Biochemist: The target is the cyanophage baseplate Pam3 plug gp18 domain-containing protein from Acetobacteraceae, possibly just one domain of it.

Target sequence: MSLYTIPLSATAPQTVTATLSGQSCTIDLDWRPQYGLFMSVTLNGNTLCSGRLCLNDTPIIRRVGTALPGDLYFHDTQGNADPELSGLGTRWELIFNTEIS

Starting antibody Fv, numbered sequentially along each chain: VH: EVQLQESGPSLVKPSQTLSLTCSVTGDSITREFWSWIRKFPGNKLEYMGYISYKGSTSYHPSLKSRISITRDTSKNQHYLQLSSVTTEDTATYYCANDPLDYWGEGTLVTVSA VL: DIVLTQSPATLSVTPGDSVSLSCRASQSVGYNLHWYQQKSHESPRLLIKYINIRESGIPSRFSGSGSGTDFTLSINSVETEDFGMYFCQQNGGNLATFGGGTKLEIK

The predicted pose of the binder on its target:
Amino acid sequence: MSLYTIPLSATAPQTVTATLSGQSCTIDLDWRPQYGLFMSVTLNGNTLCSGRLCLNDTPIIRRVGTALPGDLYFHDTQGNADPELSGLGTRWELIFNTEIS
Amino acid sequence: EVQLQESGPSLVKPSQTLSLTCSVTGDSITREFWSWIRKFPGNKLEYMGYISYKGSTSYHPSLKSRISITRDTSKNQHYLQLSSVTTEDTATYYCANDPLDYWGEGTLVTVSA
Amino acid sequence: DIVLTQSPATLSVTPGDSVSLSCRASQSVGYNLHWYQQKSHESPRLLIKYINIRESGIPSRFSGSGSGTDFTLSINSVETEDFGMYFCQQNGGNLATFGGGTKLEIK
Repeated sequence: MSLYTIPLSATAPQTVTATLSGQSCTIDLDWRPQYGLFMSVTLNGNTLCSGRLCLNDTPIIRRVGTALPGDLYFHDTQGNADPELSGLGTRWELIFNTEIS
Repeated sequence: EVQLQESGPSLVKPSQTLSLTCSVTGDSITREFWSWIRKFPGNKLEYMGYISYKGSTSYHPSLKSRISITRDTSKNQHYLQLSSVTTEDTATYYCANDPLDYWGEGTLVTVSA
Repeated sequence: DIVLTQSPATLSVTPGDSVSLSCRASQSVGYNLHWYQQKSHESPRLLIKYINIRESGIPSRFSGSGSGTDFTLSINSVETEDFGMYFCQQNGGNLATFGGGTKLEIK
């Protein structure tokens, strides 16, 4: 299985913990009116990214050589729109894909 | 590593247009909001405006009639134009991403006769 | 536009002192309040984002707190490298704005 869906609530701020590649991963989601959704990712207490704009089907971390084999992105299940707060976890799914880097 | 570098003239005469370039390396400008900020003598910061990942803009109300922020995605650059400058536009100009965690080194622009 | 008022304008301290810097917003900014440090001849450096989240590489002596319209940056045991300007910044409204700054200087 190379794709994992990370459950989310339709709210911000939001912190989600998940075990990815056997490691503790903390995902912080923050909503900025008129700008959109932003993500920070910490792996075992080490920051992988901070304040990254979340766009549809766009890898979020975009770093080479991290201990996380893969990347995160949002997918619009109903079109090609970028994430909106009211649809997090339903219309827009947060996906971890182990085959992108 | 995202890096930003401002370039342009350091001296501009009153009534002319100030034009600056921000060159971005390490990421595509189509993935973030990109901002211009200036620091006046006396250590006051002003957020001038942004250009979004889709190319839409928003400007500080006091600058709205004189400011233009544009981009060239093929060069991965964005640009500031400020028309009809006065000596009160003398400042250090910075480009940055949003949420303002990557900043250029800044360039001092002096407006003087 | 949202006005951020920082106080005090200047804070003179001895290394080892603990200090608090205030930022008050003219209307609620939610959690969209951030803190920057700027030393002479340097670009601003992000310290704290979203009220209380320390940016990577920022020492643990820096912390943020507050909510709504009243926010605080705390520096526990000031070090000589900490002297300089501190700005709060909001991006919860239509356009970002900065506070007027607090100068942290050696006594």

Structural biologist: All structures and binding changes here are computed predictions, not laboratory measurements.

Biochemist: With H: and L: marking the antibody's heavy and light chains, and target residues unprefixed, how does H:Tyr53Trp + L:Gly92Leu stack up against the start?

Structural biologist: Far behind in predicted binding, so the start stays. H:Tyr53 packs on Leu53 and Leu55 and hydrogen-bonds to Asp82, while L:Gly92 only grazes Pro33. Both edits add bulk, but the mutant has no reliable pose to show whether that matters.

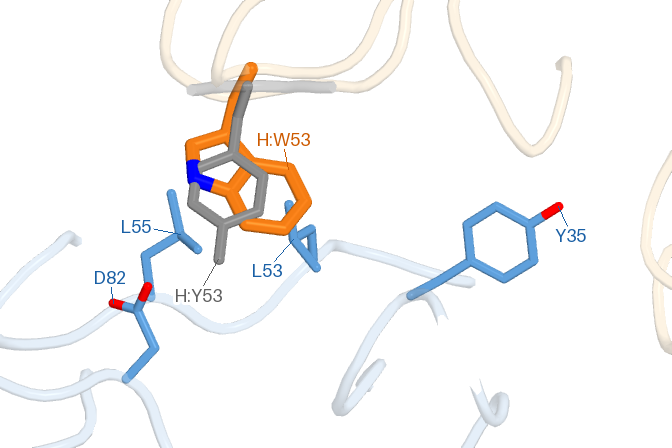
H:Tyr53Trp near Leu53, Leu55 and Asp82, with the old side chain gray, the new one orange and target residues blue. Each close-up shows one of several predicted models, with close polar atoms joined by dashes; a bond that most other predictions lack is treated as absent in the text.

Biochemist: Does H:Arg31Tyr + H:Tyr53Trp + H:Asp98Glu + L:Asn32Tyr sacrifice binding strength?

Structural biologist: No, predicted strength improves, making this the best design so far. H:Tyr31 removes a positive charge beside Arg62 and packs on that residue and Thr58. H:Trp53 keeps the leucine contacts without the Asp82 bond. H:Glu98 retains the Arg32 salt bridge and reaches Tyr35. L:Tyr32 rests on Trp31 and Pro33, which asparagine only brushes. Less repulsion and more packing plausibly outweigh the losses, including L:Asn94's bond to Gln34, though no edit is isolated.

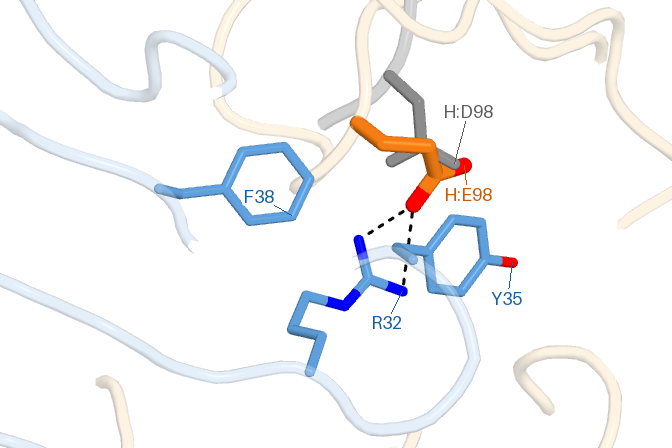
H:Asp98Glu with Arg32, Tyr35 and Phe38.

Biochemist: Evaluate H:Thr30Ala + H:Glu32Val on that new background: better, worse or equivalent?

Structural biologist: A far worse predicted binder, with no dependable pose. H:Thr30 hardly meets Leu55, but H:Glu32 packs on Arg52, hydrogen-bonds to the Leu53 backbone and salt-bridges Arg62. Valine's side chain can make neither polar interaction, which may explain the drop.

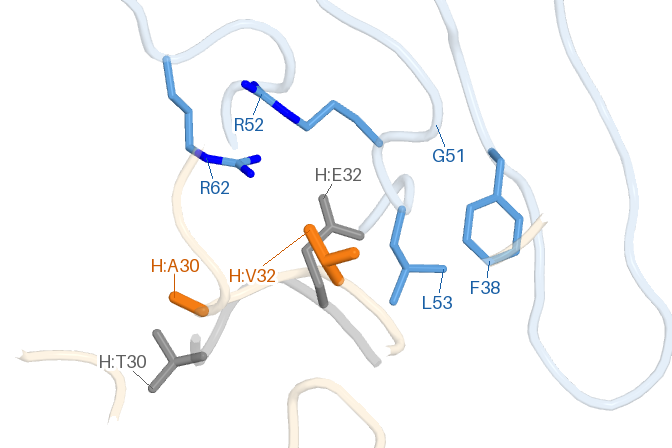
H:Glu32Val + H:Thr30Ala near Arg52, Leu53 and Arg62.

Biochemist: How does L:Tyr50Pro + L:Asn91Glu compare with the best design so far?

Structural biologist: It is predicted to trail badly. L:Tyr50 lies against Asp30, and L:Asn91 against Arg32. Proline removes the aromatic ring and constrains the backbone, while glutamate might suit an arginine, but no trustworthy pose emerges to separate their effects.

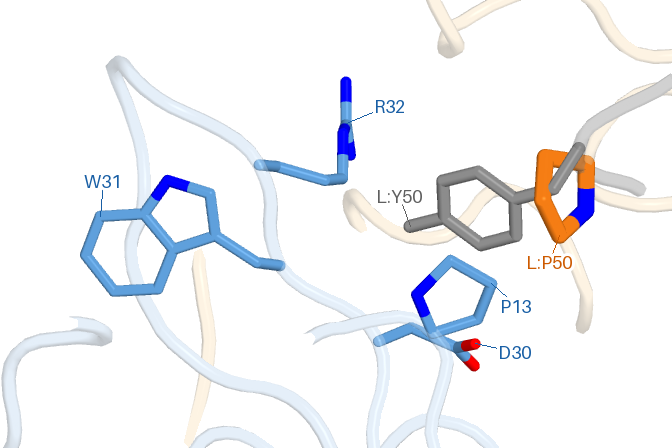
L:Tyr50Pro overlaid on the earlier pose, near Pro13, Asp30 and Trp31.

Biochemist: Does H:Tyr31Phe + L:Ile53Met cost any binding strength?

Structural biologist: Yes, a great deal in the prediction, and the pose becomes uncertain. H:Tyr31 packs on Thr58 and Arg62, and phenylalanine removes only its hydroxyl. L:Ile53 has no consistent target contact in this design. The contacts don't explain so large a loss.

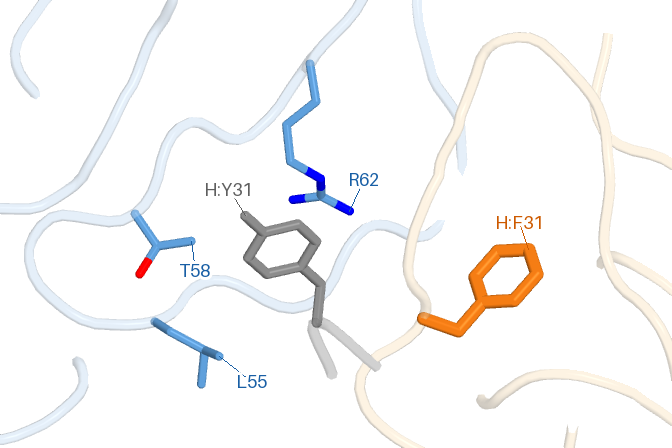
H:Tyr31Phe overlaid on the earlier pose, near Leu55, Thr58 and Arg62.

Biochemist: Is L:Tyr32Phe + L:Asn91Asp better, worse or equivalent?

Structural biologist: A better predicted binder, and now the best design so far. L:Phe32 still packs on Trp31 and Pro33, so that contact seems to need no hydroxyl. L:Asp91, much the same shape as asparagine, adds a salt bridge to Arg32, and L:His34 now packs there too. H:Glu98 gives up its own bridge, so Arg32 effectively changes partners, perhaps to a better-placed acid.

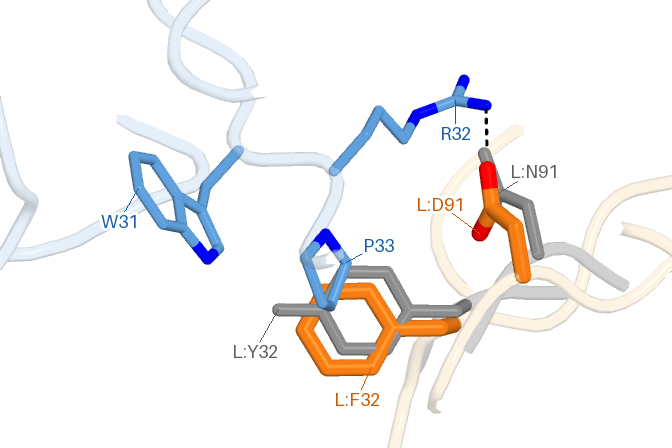
L:Tyr32Phe + L:Asn91Asp with Trp31, Arg32 and Pro33.

Biochemist: Where does H:Tyr31Arg + H:Glu98Asp stand against that design?

Structural biologist: Far behind by prediction, with no settled pose. Both edits restore starting residues. Arginine would again put positive charge near Arg62, and the shorter aspartate may not reach Tyr35 and Phe38, where H:Glu98 now packs.

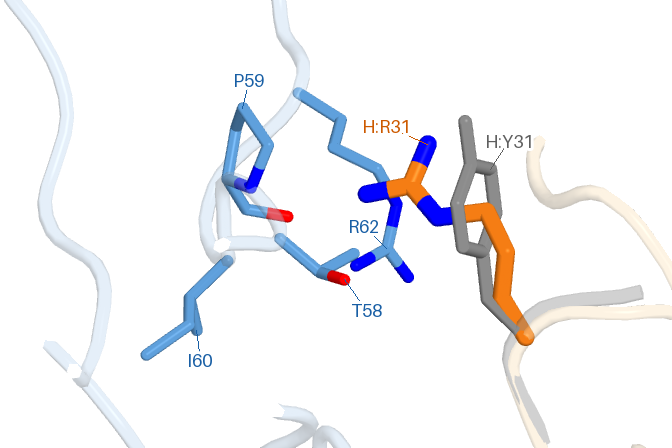
H:Tyr31Arg overlaid on the earlier pose, near Thr58 and Arg62.

Biochemist: Does H:Glu32Leu + L:Asn94Arg give up binding strength?

Structural biologist: Yes, predicted strength falls sharply. H:Leu32 keeps the packing on Arg52 and Leu53 but loses the Leu53 backbone bond and the Arg62 salt bridge. L:Arg94 gains a hydrogen bond to Gln34 through its backbone, where asparagine makes only slight contact. This suggests that packing alone cannot replace the glutamate's polar interactions.

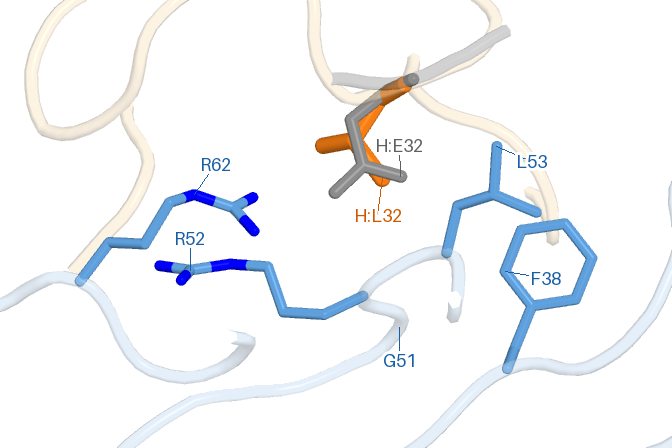
H:Glu32Leu with Arg52, Leu53 and Arg62.

Biochemist: What is the verdict on H:Asp27Ser + H:Tyr31Asn + H:Tyr50Gly + H:Tyr102Arg?

Structural biologist: A much worse predicted binder, without a credible pose. The edits remove the acid bridging Arg52 and Arg62, along with the rings of H:Tyr31 on Thr58 and Arg62, H:Tyr50 on Tyr35, and H:Tyr102 on Ser50. Any of those losses could contribute.

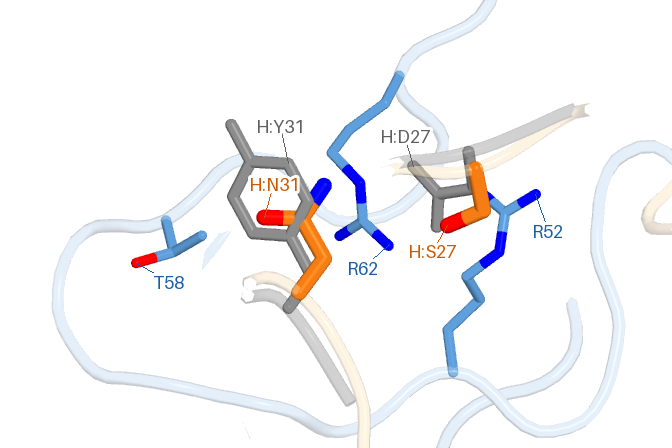
H:Tyr31Asn + H:Asp27Ser overlaid on the earlier pose, near Arg52, Thr58 and Arg62.

Biochemist: How does H:Glu32Ser + H:Phe33Leu + H:Tyr102Arg + L:Phe32Val stack up?

Structural biologist: Far behind in the prediction, which cannot place it reliably. Serine lacks the charge to pair with Arg62, and H:Tyr102 no longer offers Ser50 a ring. H:Phe33 covers Tyr35 and Leu53, and L:Phe32 covers Trp31 and Pro33. Smaller aliphatic side chains probably fill those surfaces less well.

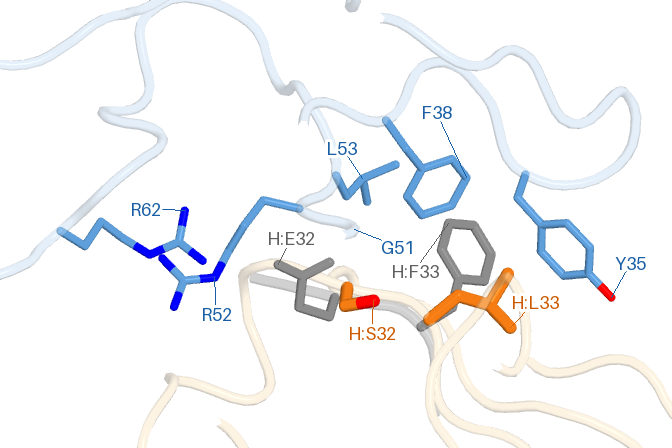
H:Glu32Ser + H:Phe33Leu overlaid on the earlier pose, near Tyr35, Leu53 and Arg62.

Biochemist: Is binding strength sacrificed with H:Gly26Arg + H:Tyr50Leu + L:Phe32Val + L:Leu95Asp?

Structural biologist: Yes, heavily by prediction, and the pose is unresolved. H:Gly26 has no regular target contact, and L:Leu95 merely skims Gln34 and Tyr35. Losing the rings of H:Tyr50 on Tyr35 and L:Phe32 on Trp31 and Pro33 seems the likelier cause, though the new charges could also matter.

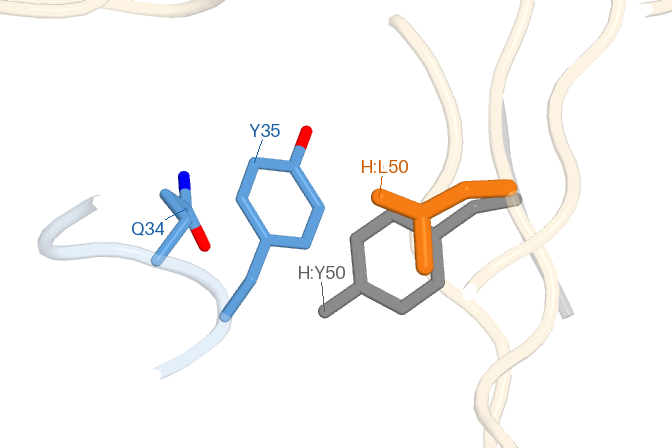
H:Tyr50Leu overlaid on the earlier pose, near Gln34 and Tyr35.

Biochemist: Evaluate H:Phe33Pro + L:Asp91Glu: better, worse or equivalent?

Structural biologist: Predicted to be far worse, with no convincing pose. Proline takes away the ring against Tyr35 and Leu53 and may distort the loop. Glutamate keeps the charge that pairs with Arg32, but its extra length could misplace it.

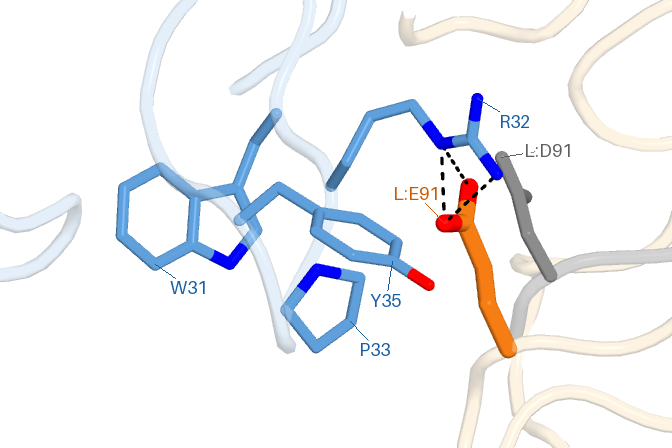
L:Asp91Glu near Trp31, Arg32 and Pro33.

Biochemist: How does H:Gly26Leu + H:Asp27Ser + H:Tyr31Asp + H:Glu32Arg fare against the best design so far?

Structural biologist: Its predicted binding is far behind, and its placement is unclear. H:Gly26 has no steady contact to lose, but H:Asp27 and H:Glu32 supply the salt bridges to the Arg52 and Arg62 patch. Removing both and adding arginine probably brings repulsion, which an acid replacing the H:Tyr31 ring apparently cannot offset.

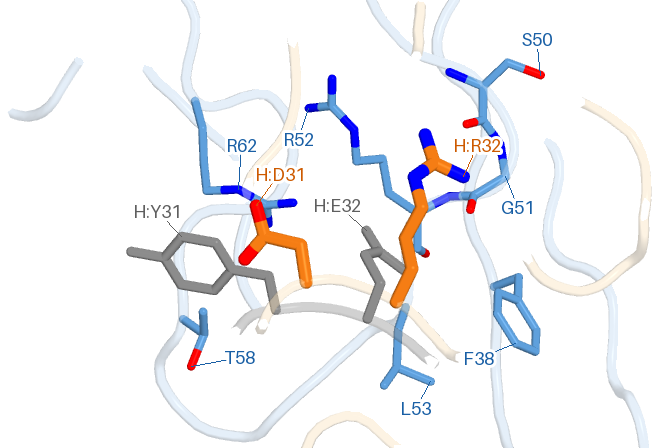
H:Glu32Arg + H:Tyr31Asp overlaid on the earlier pose, near Arg52, Thr58 and Arg62.

Biochemist: Does H:Glu32Leu + H:Phe33Met + L:Tyr31Arg + L:Phe32Asn sacrifice strength?

Structural biologist: Yes, the predicted loss is large. H:Met33 preserves the packing on Tyr35 and Leu53, but H:Leu32 holds only Arg52. L:Arg31 loses the tyrosine's Pro13 packing and its bond to the Ala12 backbone. L:Asn32 keeps Pro33 but not Trp31, and H:Asp101 loses its bond to Ser50. The interface thins on both chains.

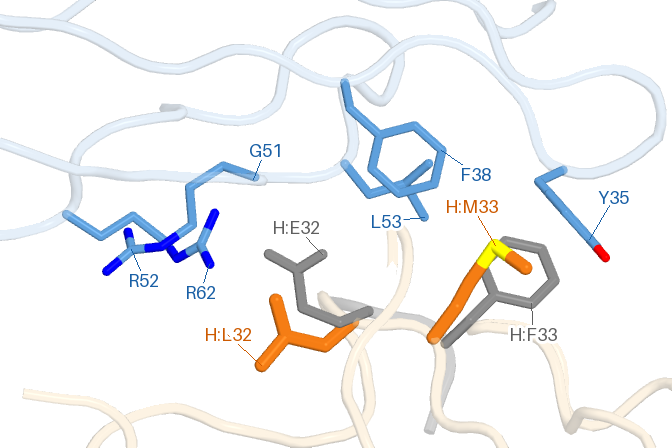
H:Glu32Leu + H:Phe33Met with Tyr35, Arg52, Leu53 and Arg62.

Biochemist: Would you call L:Tyr50Met + L:Asp91Ser better, worse or equivalent?

Structural biologist: Far worse, as predicted binding goes. L:Met50 still packs on Pro13 and Asp30 but lacks the tyrosine's bond to the Trp31 backbone. L:Ser91 loses the salt bridge and scarcely reaches Arg32. H:Glu1 gains a bridge to Arg63, and H:Pro99 and H:Asp101 gain hydrogen bonds to Arg32 and Gly51, apparently without compensating.

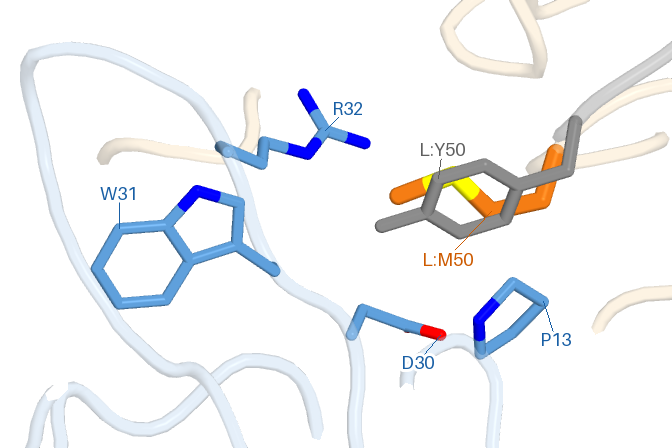
L:Tyr50Met with Pro13, Asp30 and Trp31.

Biochemist: How does H:Glu32Tyr + L:Tyr31Leu + L:His34Glu + L:Glu55His compare?

Structural biologist: It is behind in predicted binding. H:Tyr32 hydrogen-bonds to Arg52 and Arg62 but loses the salt bridge and the Leu53 contacts. L:Leu31 lets go of Ala12 and Pro13, while H:Glu98 leaves Phe38 and H:Pro99 leaves Arg32. L:His55, like the glutamate, only grazes Ser50. A new salt bridge from L:Glu34 to Arg32, and added bonds to Ser50 and Thr47, may cushion the loss.

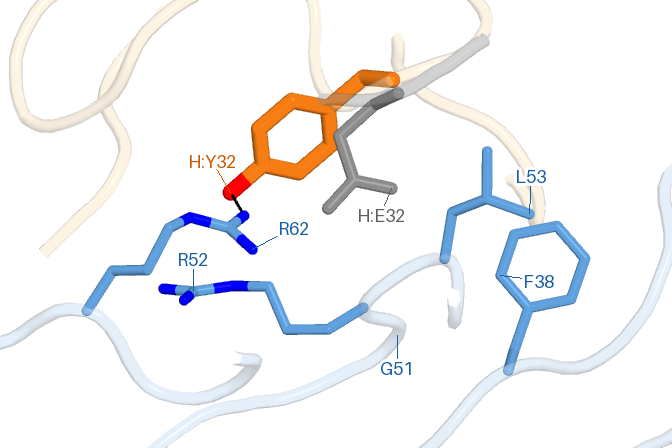
H:Glu32Tyr with Arg52, Leu53 and Arg62.

Biochemist: Does H:Phe33Tyr + L:Asp91Thr cost binding strength?

Structural biologist: Yes, predicted strength drops steeply. H:Tyr33 adds a bond to the Tyr35 backbone and packing on Phe38, but the pose shifts: H:Glu32 loses Leu53, and H:Tyr47 loses its bond to Tyr35. L:Thr91 touches Arg32 without a salt bridge. The local gains seem not to repay those losses.

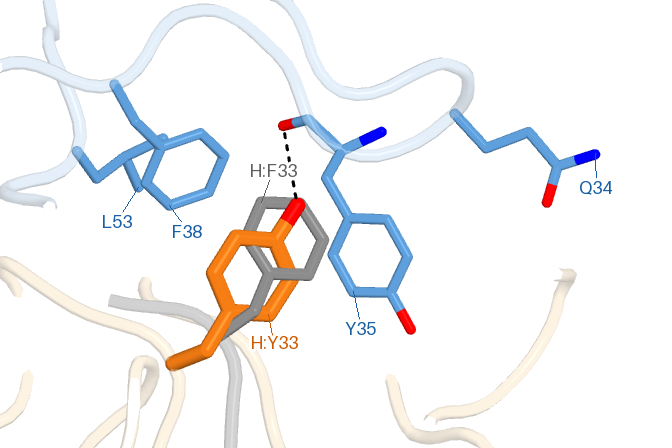
H:Phe33Tyr with Tyr35, Phe38 and Leu53.

Biochemist: Evaluate L:Gly92Leu + L:Asn94Ser: better, worse or equivalent?

Structural biologist: A better predicted binder, and it becomes the best design so far. L:Leu92 packs on Pro33, which glycine only brushes, and the backbones of L:Leu92 and L:Gly93 now hydrogen-bond to Gln34. L:Ser94, like asparagine, hardly contacts Gln34. L:Gly92Leu also appears in the first mutant, so its effect probably depends on the surrounding residues.

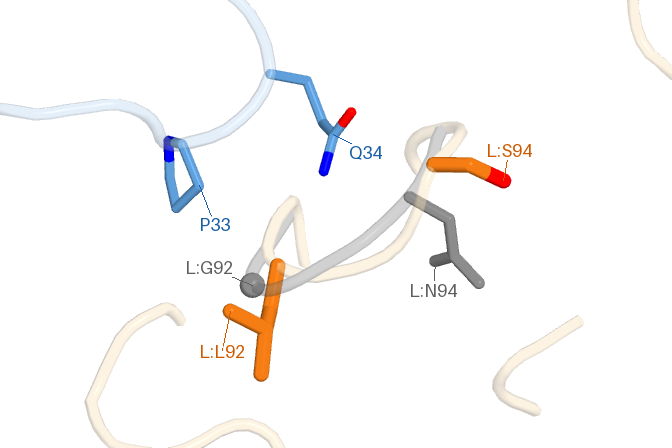
L:Gly92Leu + L:Asn94Ser with Pro33 and Gln34.

Biochemist: Which design is best overall?

Structural biologist: That one, with a confidently modelled interface and far better predicted binding than the start. It carries H:Arg31Tyr + H:Tyr53Trp + H:Asp98Glu + L:Asn32Phe + L:Asn91Asp + L:Gly92Leu + L:Asn94Ser.

Final sequence: VH: EVQLQESGPSLVKPSQTLSLTCSVTGDSITYEFWSWIRKFPGNKLEYMGYISWKGSTSYHPSLKSRISITRDTSKNQHYLQLSSVTTEDTATYYCANEPLDYWGEGTLVTVSA VL: DIVLTQSPATLSVTPGDSVSLSCRASQSVGYFLHWYQQKSHESPRLLIKYINIRESGIPSRFSGSGSGTDFTLSINSVETEDFGMYFCQQDLGSLATFGGGTKLEIK

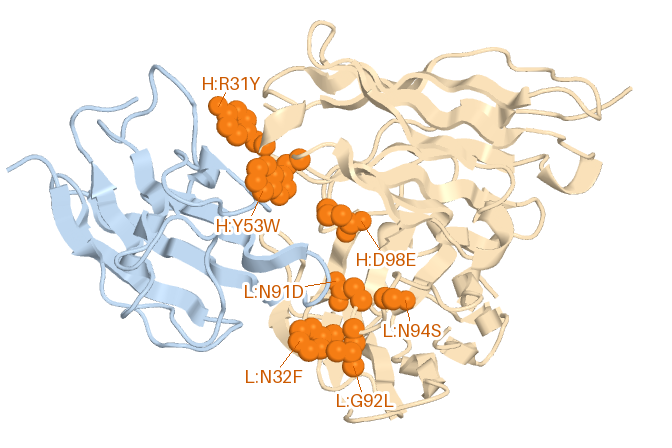
The final complex, with the target pale blue, the binder pale orange and side chains that differ from the start as orange spheres.

Biochemist: What does this target want from a binder?

Structural biologist: The predictions favor acids facing its arginines: H:Asp27 and H:Glu32 at Arg52 and Arg62, and the short L:Asp91 at Arg32. They also favor aromatic packing, with H:Tyr31 on Thr58 and Arg62, H:Phe33 and H:Tyr50 on Tyr35, H:Trp53 on Leu53 and Leu55, and L:Phe32 on Trp31 and Pro33. L:Tyr31 and L:Tyr50 combine packing with hydrogen bonds to the target's backbone. H:Glu98 reaches Tyr35 and Phe38, and L:Leu92 adds hydrophobic cover on Pro33.

They disfavor positive charge near Arg62, replacing H:Glu32 or L:Asp91, and trading those rings for smaller side chains or proline. Even an added contact can accompany a loss when the pose shifts. Because every mutant combines edits, these preferences remain inferences rather than separately established effects.